The target was a ribbon-helix-helix domain-containing protein from Azospirillum thermophilum.

Target sequence: MARTSGGKEGPLLVCRNVKVSGRRTSLRMEPYIWESLKEICEREGMTLNEICTQIDQRKGEANLTASIRVFIVSYYRTAIGVRGFSENGPSSILRKAMDDAVPLDD

Starting antibody Fv, numbered sequentially along each chain: VH: QVQLVQSGAEVKKPGSSVKVSCKASGGNSNVRDISWVRQAPGQGLEWMGGIGDPRGTPNYAQKFQGRVTITADESTSTAYMELSSLRSEDTAVYYCARSYLSTYFFYFWGQGTLVTVSS VL: DIVMTQSPDSLAVSLGERATINCKSSQSLKKKGIKNPSLAWYQQKPGQPPKLLIYWASSQGSGVPDRFSGSGSGTDFTLTISSLQAEDVAVYYCQQAYKTPVTFGQGTKVEIK

All structures and binding outcomes described here were predicted from models of the antibody with its target, and none was measured.

The first design combined heavy-chain Y100F with light-chain S58Q and was predicted to strengthen binding greatly. Heavy-chain Y100, in CDR-H3, had hydrogen-bonded to the backbone of target G45 and rested against M46. Phenylalanine gave up that bond and lay against both residues. In CDR-L2, light-chain S58 had only grazed target S21 and G22, whereas the longer glutamine reached the backbone of S21 with a hydrogen bond. A nonpolar ring suits a methionine surface, and an amide suits exposed backbone, so either mutation could have supplied the gain. Both were carried forward in the new incumbent, the best design so far.

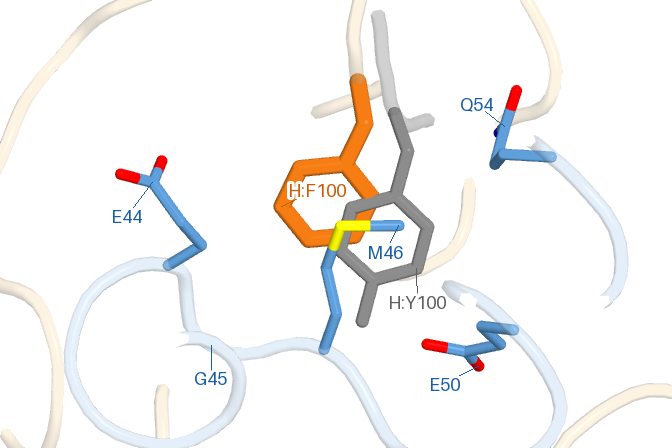
Heavy-chain Y100F near target G45 and M46, with the old side chain in gray, the new one in orange and target residues in blue. Only one of the repeated predictions is pictured each time, with dashes for its possible hydrogen bonds; the text counts only contacts that most of the models share.

Light-chain G33H ranked about level with the incumbent. Glycine at this CDR-L1 position lay at the fringe of target Q57 and R58, and histidine came no closer to engaging them. The ring apparently found room but no partner, and the mutation was not kept.

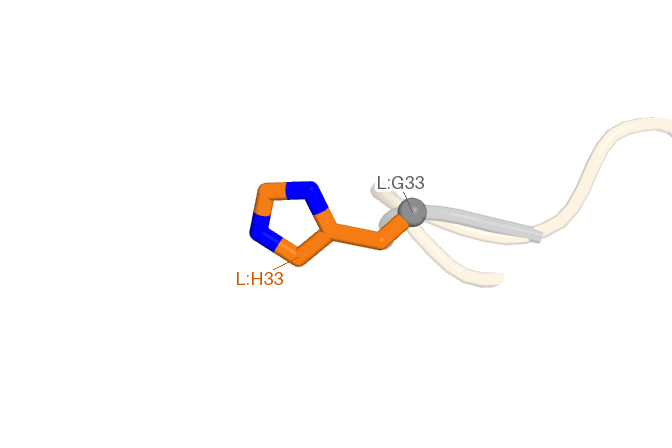
Light-chain G33H, with no target residue near enough to be drawn.

Heavy-chain L101F with light-chain Y55N/S59R was far less likely to bind, by the model. In the incumbent, heavy-chain L101 lay against target Q54, the light-chain framework residue Y55 covered T53, and light-chain S59 touched S21 while hydrogen-bonding to the backbone of G22. The variant could not be placed reliably on the target, so its contacts were unknown. Losing an aromatic surface or crowding either of the other sites could have been responsible.

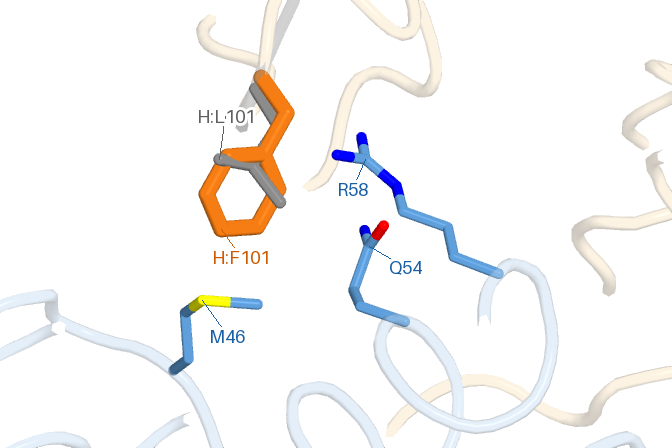
Heavy-chain L101F laid onto the earlier design's pose, beside target M46, Q54 and R58.

Heavy-chain R98K with light-chain K35R/S62L also ranked far worse. Heavy-chain R98 had only skirted target E44, as had light-chain S62 at T47 and E50. Light-chain K35 was much more involved, forming a salt bridge with target D56 and meeting Q57 through both packing and a backbone-to-backbone hydrogen bond. No dependable complex emerged. Both basic substitutions preserved charge, so their altered shape may have mattered, although the new leucine could equally have been the cause.

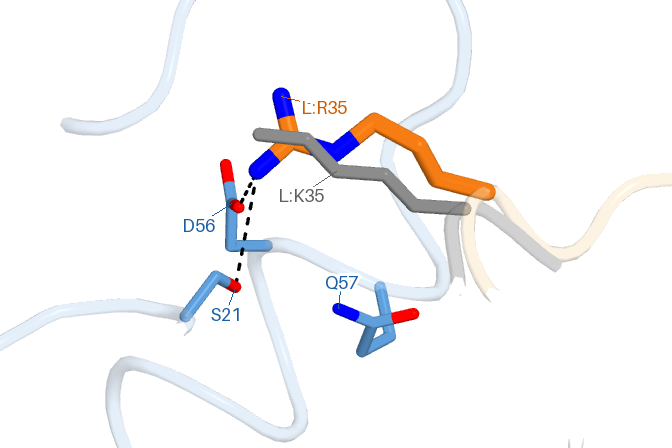
Light-chain K35R with target S21, D56 and Q57.

Light-chain S62A alone left predicted binding essentially unchanged. Alanine, like serine, made only glancing contact with target T47 and E50, and elsewhere heavy-chain F100 lost its packing on G45. The serine hydroxyl appeared dispensable, but removing it offered no advantage, and the incumbent stood.

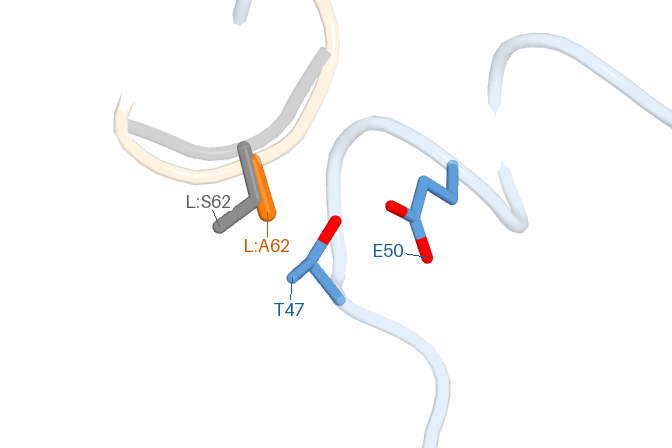
Light-chain S62A beside target T47 and E50.

The light-chain pair Q60D/S62K likewise ranked about the same as the incumbent. In CDR-L2, light-chain Q60 had hydrogen-bonded to target K19; aspartate packed against that lysine and formed a salt bridge with it. The new light-chain K62 settled against target T47. However, the light-chain framework residue D66 lost its own salt bridge to K19, light-chain S59 lost its bond to G22, and heavy-chain F100 slipped off G45. The new ion pair seems to have replaced an existing one, and neither mutation was retained.

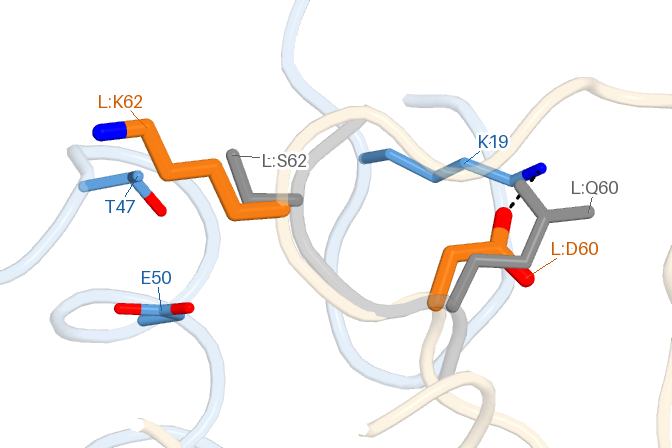
Light-chain Q60D/S62K with target K19, T47 and E50.

Light-chain S59Q was predicted to weaken binding severely. The serine had fitted against target S21 and bonded to the backbone of G22, and with glutamine the model found no convincing arrangement of the complex. Because this mutation stood alone, the loss could be assigned to the position. Glutamine can also form hydrogen bonds, so the likely difficulty was its length, in a site that lay close against the target loop.

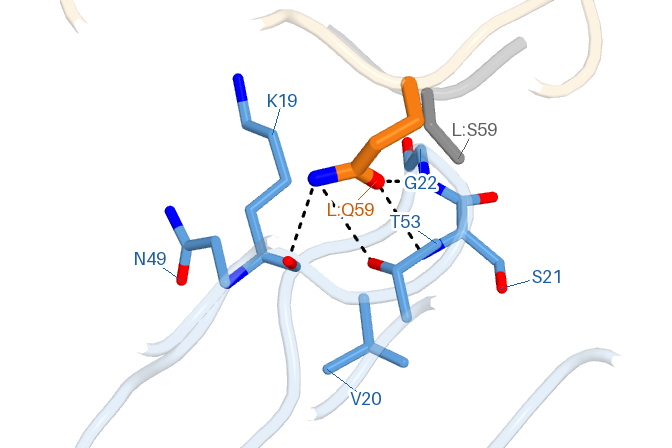
Light-chain S59Q among target K19, V20, S21, G22, N49 and T53.

A design carrying heavy-chain Y107R/F108I and light-chain N36V ranked far below the incumbent. Heavy-chain Y107, in CDR-H3, had lain against target E50 and hydrogen-bonded to Q54, while its neighbor F108 only brushed G45. Light-chain N36 had gripped target Q57 through packing and through hydrogen bonds from both backbone and side chain. Valine could not reproduce the side-chain bond, and arginine exchanged a ring for a flexible cation. With the variant's placement uncertain, these possible costs could not be separated.

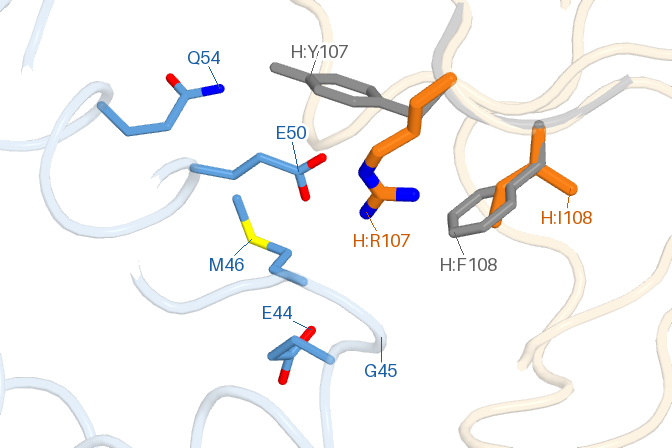
Heavy-chain Y107R/F108I laid onto the earlier design's pose, near target E44, G45, M46, E50 and Q54.

Heavy-chain T103S with light-chain I34S was much less likely to bind, according to the model. Heavy-chain T103 had been marginally in contact with target Q54 and R58, and light-chain I34 with Q57 and R58. The serines kept the faint contacts with the glutamines and lost those with R58, while heavy-chain R98 gained a hydrogen bond to the backbone of target E44. These small shifts did not explain so large a decline. The branched side chains may have helped to shape their loops.

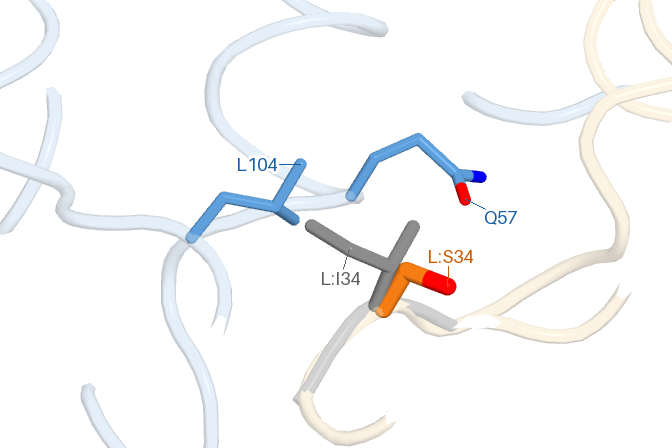
Light-chain I34S near target Q57 and L104, with the old binder laid onto the new pose.

Light-chain W56Y was predicted to strengthen binding. The CDR-L2 tryptophan had packed against target Q57 alone. Tyrosine preserved that contact, extended it to Q54 and added a hydrogen bond to Q54, while light-chain K35 gained a backbone hydrogen bond to Q57. A ring tipped with a hydroxyl plausibly suited these helical glutamines, offering a flat face to lie against and a polar group to pair with. This design became the incumbent.

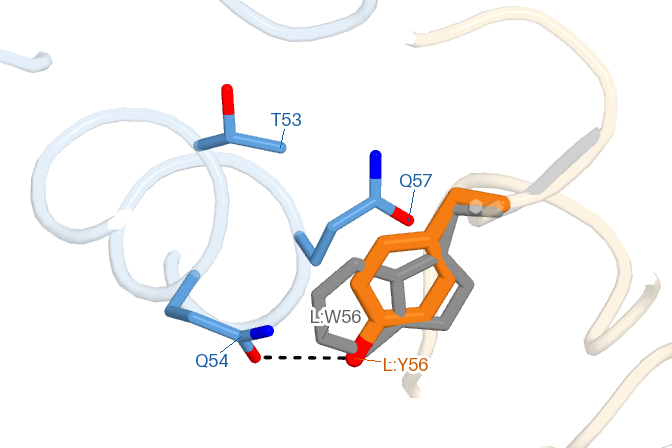
Light-chain W56Y against target T53, Q54 and Q57.

Light-chain G33N made no appreciable difference to the ranking. Like the earlier histidine, asparagine stayed on the outskirts of target Q57 and R58 and formed no hydrogen bond to the target. The incumbent kept its glycine.

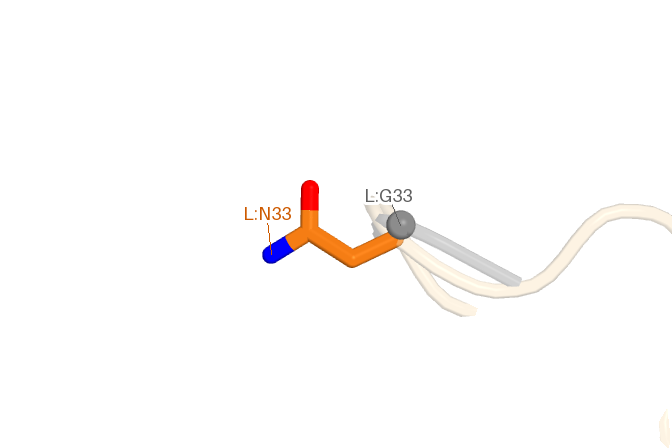
Light-chain G33N, with no target residue close enough to appear.

With light-chain G33Y/N36G, predicted binding fell sharply, and the model gave no trustworthy complex. Light-chain position 33 had been peripheral and had tolerated two other side chains. Light-chain N36 had been closely engaged with target Q57, and glycine removed its amide while making the loop more flexible. That loss was the more likely cause, though an effect of the bulky tyrosine could not be excluded.

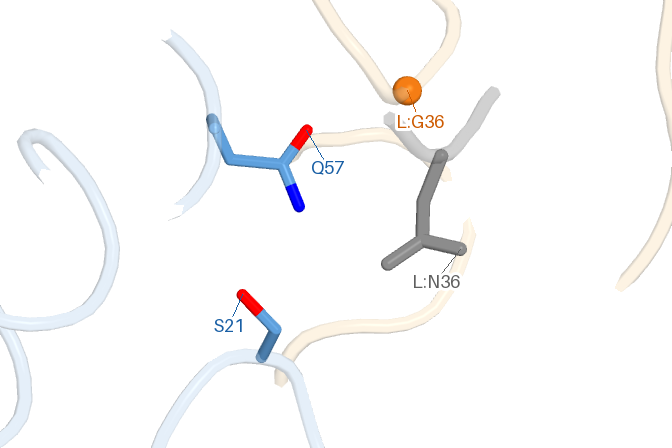
Light-chain N36G with target S21 and Q57.

Heavy-chain T103Y ranked far worse than the incumbent. Where threonine had scarcely reached the target, tyrosine packed on Q54 and hydrogen-bonded to R58, and heavy-chain F100 also came into contact with Q54. At the same time, heavy-chain L101 lost its packing on Q54, and heavy-chain Y107 lost both its contact with E50 and its bond to Q54. The large ring appears to have made its own contacts by disturbing those of the rest of CDR-H3.

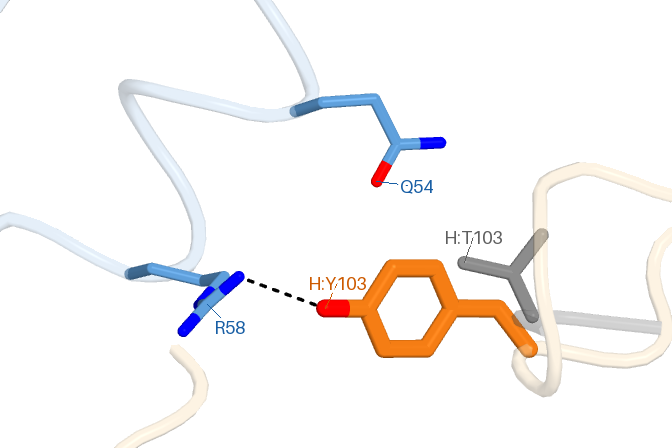
Heavy-chain T103Y beside target Q54 and R58.

Heavy-chain Y107D was predicted to weaken binding. Aspartate gave up the tyrosine's packing on target E50 and its hydrogen bond to Q54, and it placed a negative charge close to the E50 carboxylate. Heavy-chain F100 picked up contact with E50, but this evidently did not compensate. Repulsion and the missing ring were both plausible contributors.

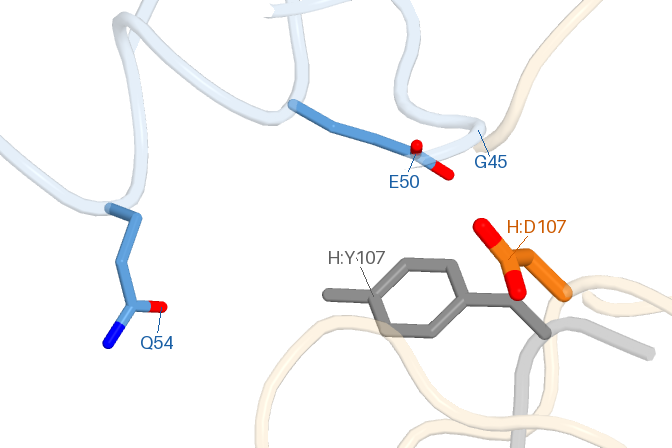
Heavy-chain Y107D near target G45, E50 and Q54.

The combination of heavy-chain R98P/Y107L and light-chain S59Y ranked much worse, and its position on the target was unresolved. Proline constrained the base of CDR-H3, where arginine had lightly touched target E44. Leucine could not make the tyrosine's bond to target Q54, and a large ring replaced the serine beside S21 and G22. The result agreed with the earlier signs of limited room at light-chain position 59, without isolating that cause.

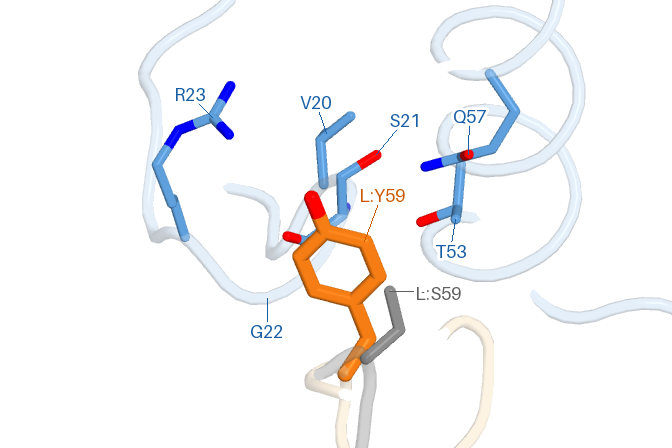
Light-chain S59Y laid onto the earlier design's pose, among target V20, S21, G22, R23, T53 and Q57.

Heavy-chain Y107H with light-chain G33N/Q60F was more likely to bind than the incumbent, by the model. Histidine kept a ring against target E50 and hydrogen-bonded to it, in place of the tyrosine's bond to Q54. Light-chain F60 traded the glutamine's hydrogen bond to target K19 for packing on K19 and G22, plausibly using the lysine's hydrocarbon stem. Light-chain N33 now bonded to target D105. In CDR-H1, heavy-chain N28 gained a bond to target E44 and heavy-chain R32 packed on S91 and S92, whereas light-chain K35 lost a backbone bond to Q57 and light-chain Y56 its packing on Q54. Since G33N alone had been neutral, the gain probably required at least one of the other mutations. All three were kept.

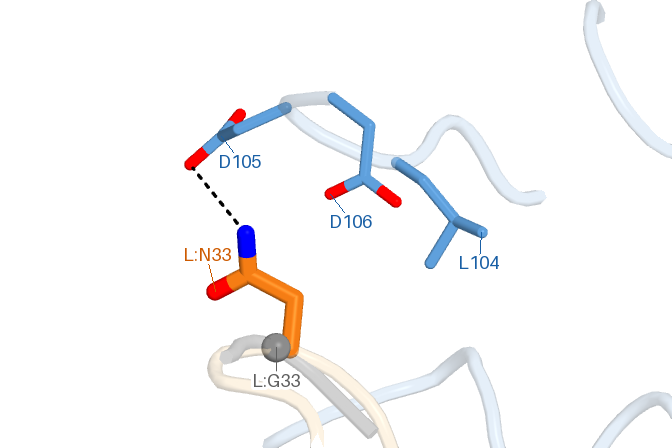
Light-chain G33N near target L104, D105 and D106, with the old binder laid onto the new pose.

This design was the best overall, ranking far above the starting antibody with a confidently modelled interface. It carried heavy-chain Y100F/Y107H and light-chain G33N/W56Y/S58Q/Q60F.

Final sequence: VH: QVQLVQSGAEVKKPGSSVKVSCKASGGNSNVRDISWVRQAPGQGLEWMGGIGDPRGTPNYAQKFQGRVTITADESTSTAYMELSSLRSEDTAVYYCARSFLSTYFFHFWGQGTLVTVSS VL: DIVMTQSPDSLAVSLGERATINCKSSQSLKKKNIKNPSLAWYQQKPGQPPKLLIYYAQSFGSGVPDRFSGSGSGTDFTLTISSLQAEDVAVYYCQQAYKTPVTFGQGTKVEIK

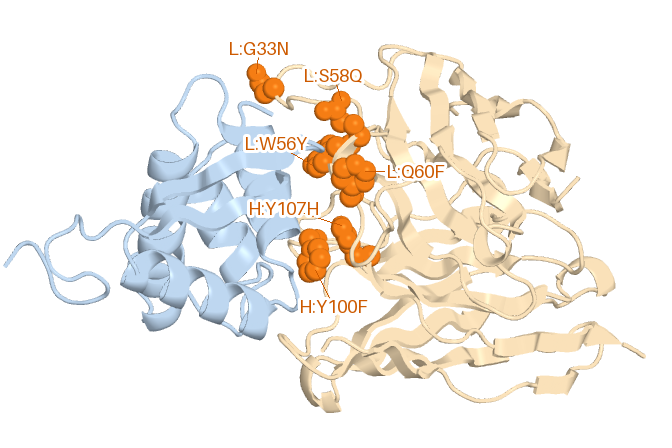
The final complex, with the target in pale blue, the binder in pale orange and the side chains that differ from the start as orange spheres.

The predictions favored a binder that covered the target helix from E50 to Q57 with rings and hydrogen-bonding groups. Heavy-chain position 107 suited a polar ring against E50, and light-chain position 56 suited tyrosine beside Q54 and Q57, the clearest single improvement. Light-chain K35, N36 and Y55 held target D56, Q57 and T53, and every design that changed one of them ranked far worse, though always alongside other mutations. On either side, the best design placed phenylalanine at heavy-chain position 100 against target M46, and met the K19 to G22 segment with an amide at light-chain 58, a small serine at 59, a ring at 60 and the acidic D66. In its model, heavy-chain R32, D53, P54, R55, L101 and S102 also engaged target residues between G89 and M98, contacts that were not tested individually.

The predictions disfavored a larger side chain at light-chain position 59, an acid facing target E50, a bulky ring at heavy-chain position 103, and trimming heavy-chain T103 and light-chain I34 together. Single changes at light-chain positions 33 and 62 mattered little. Above all, they favored new contacts that left the main neighboring interactions in place.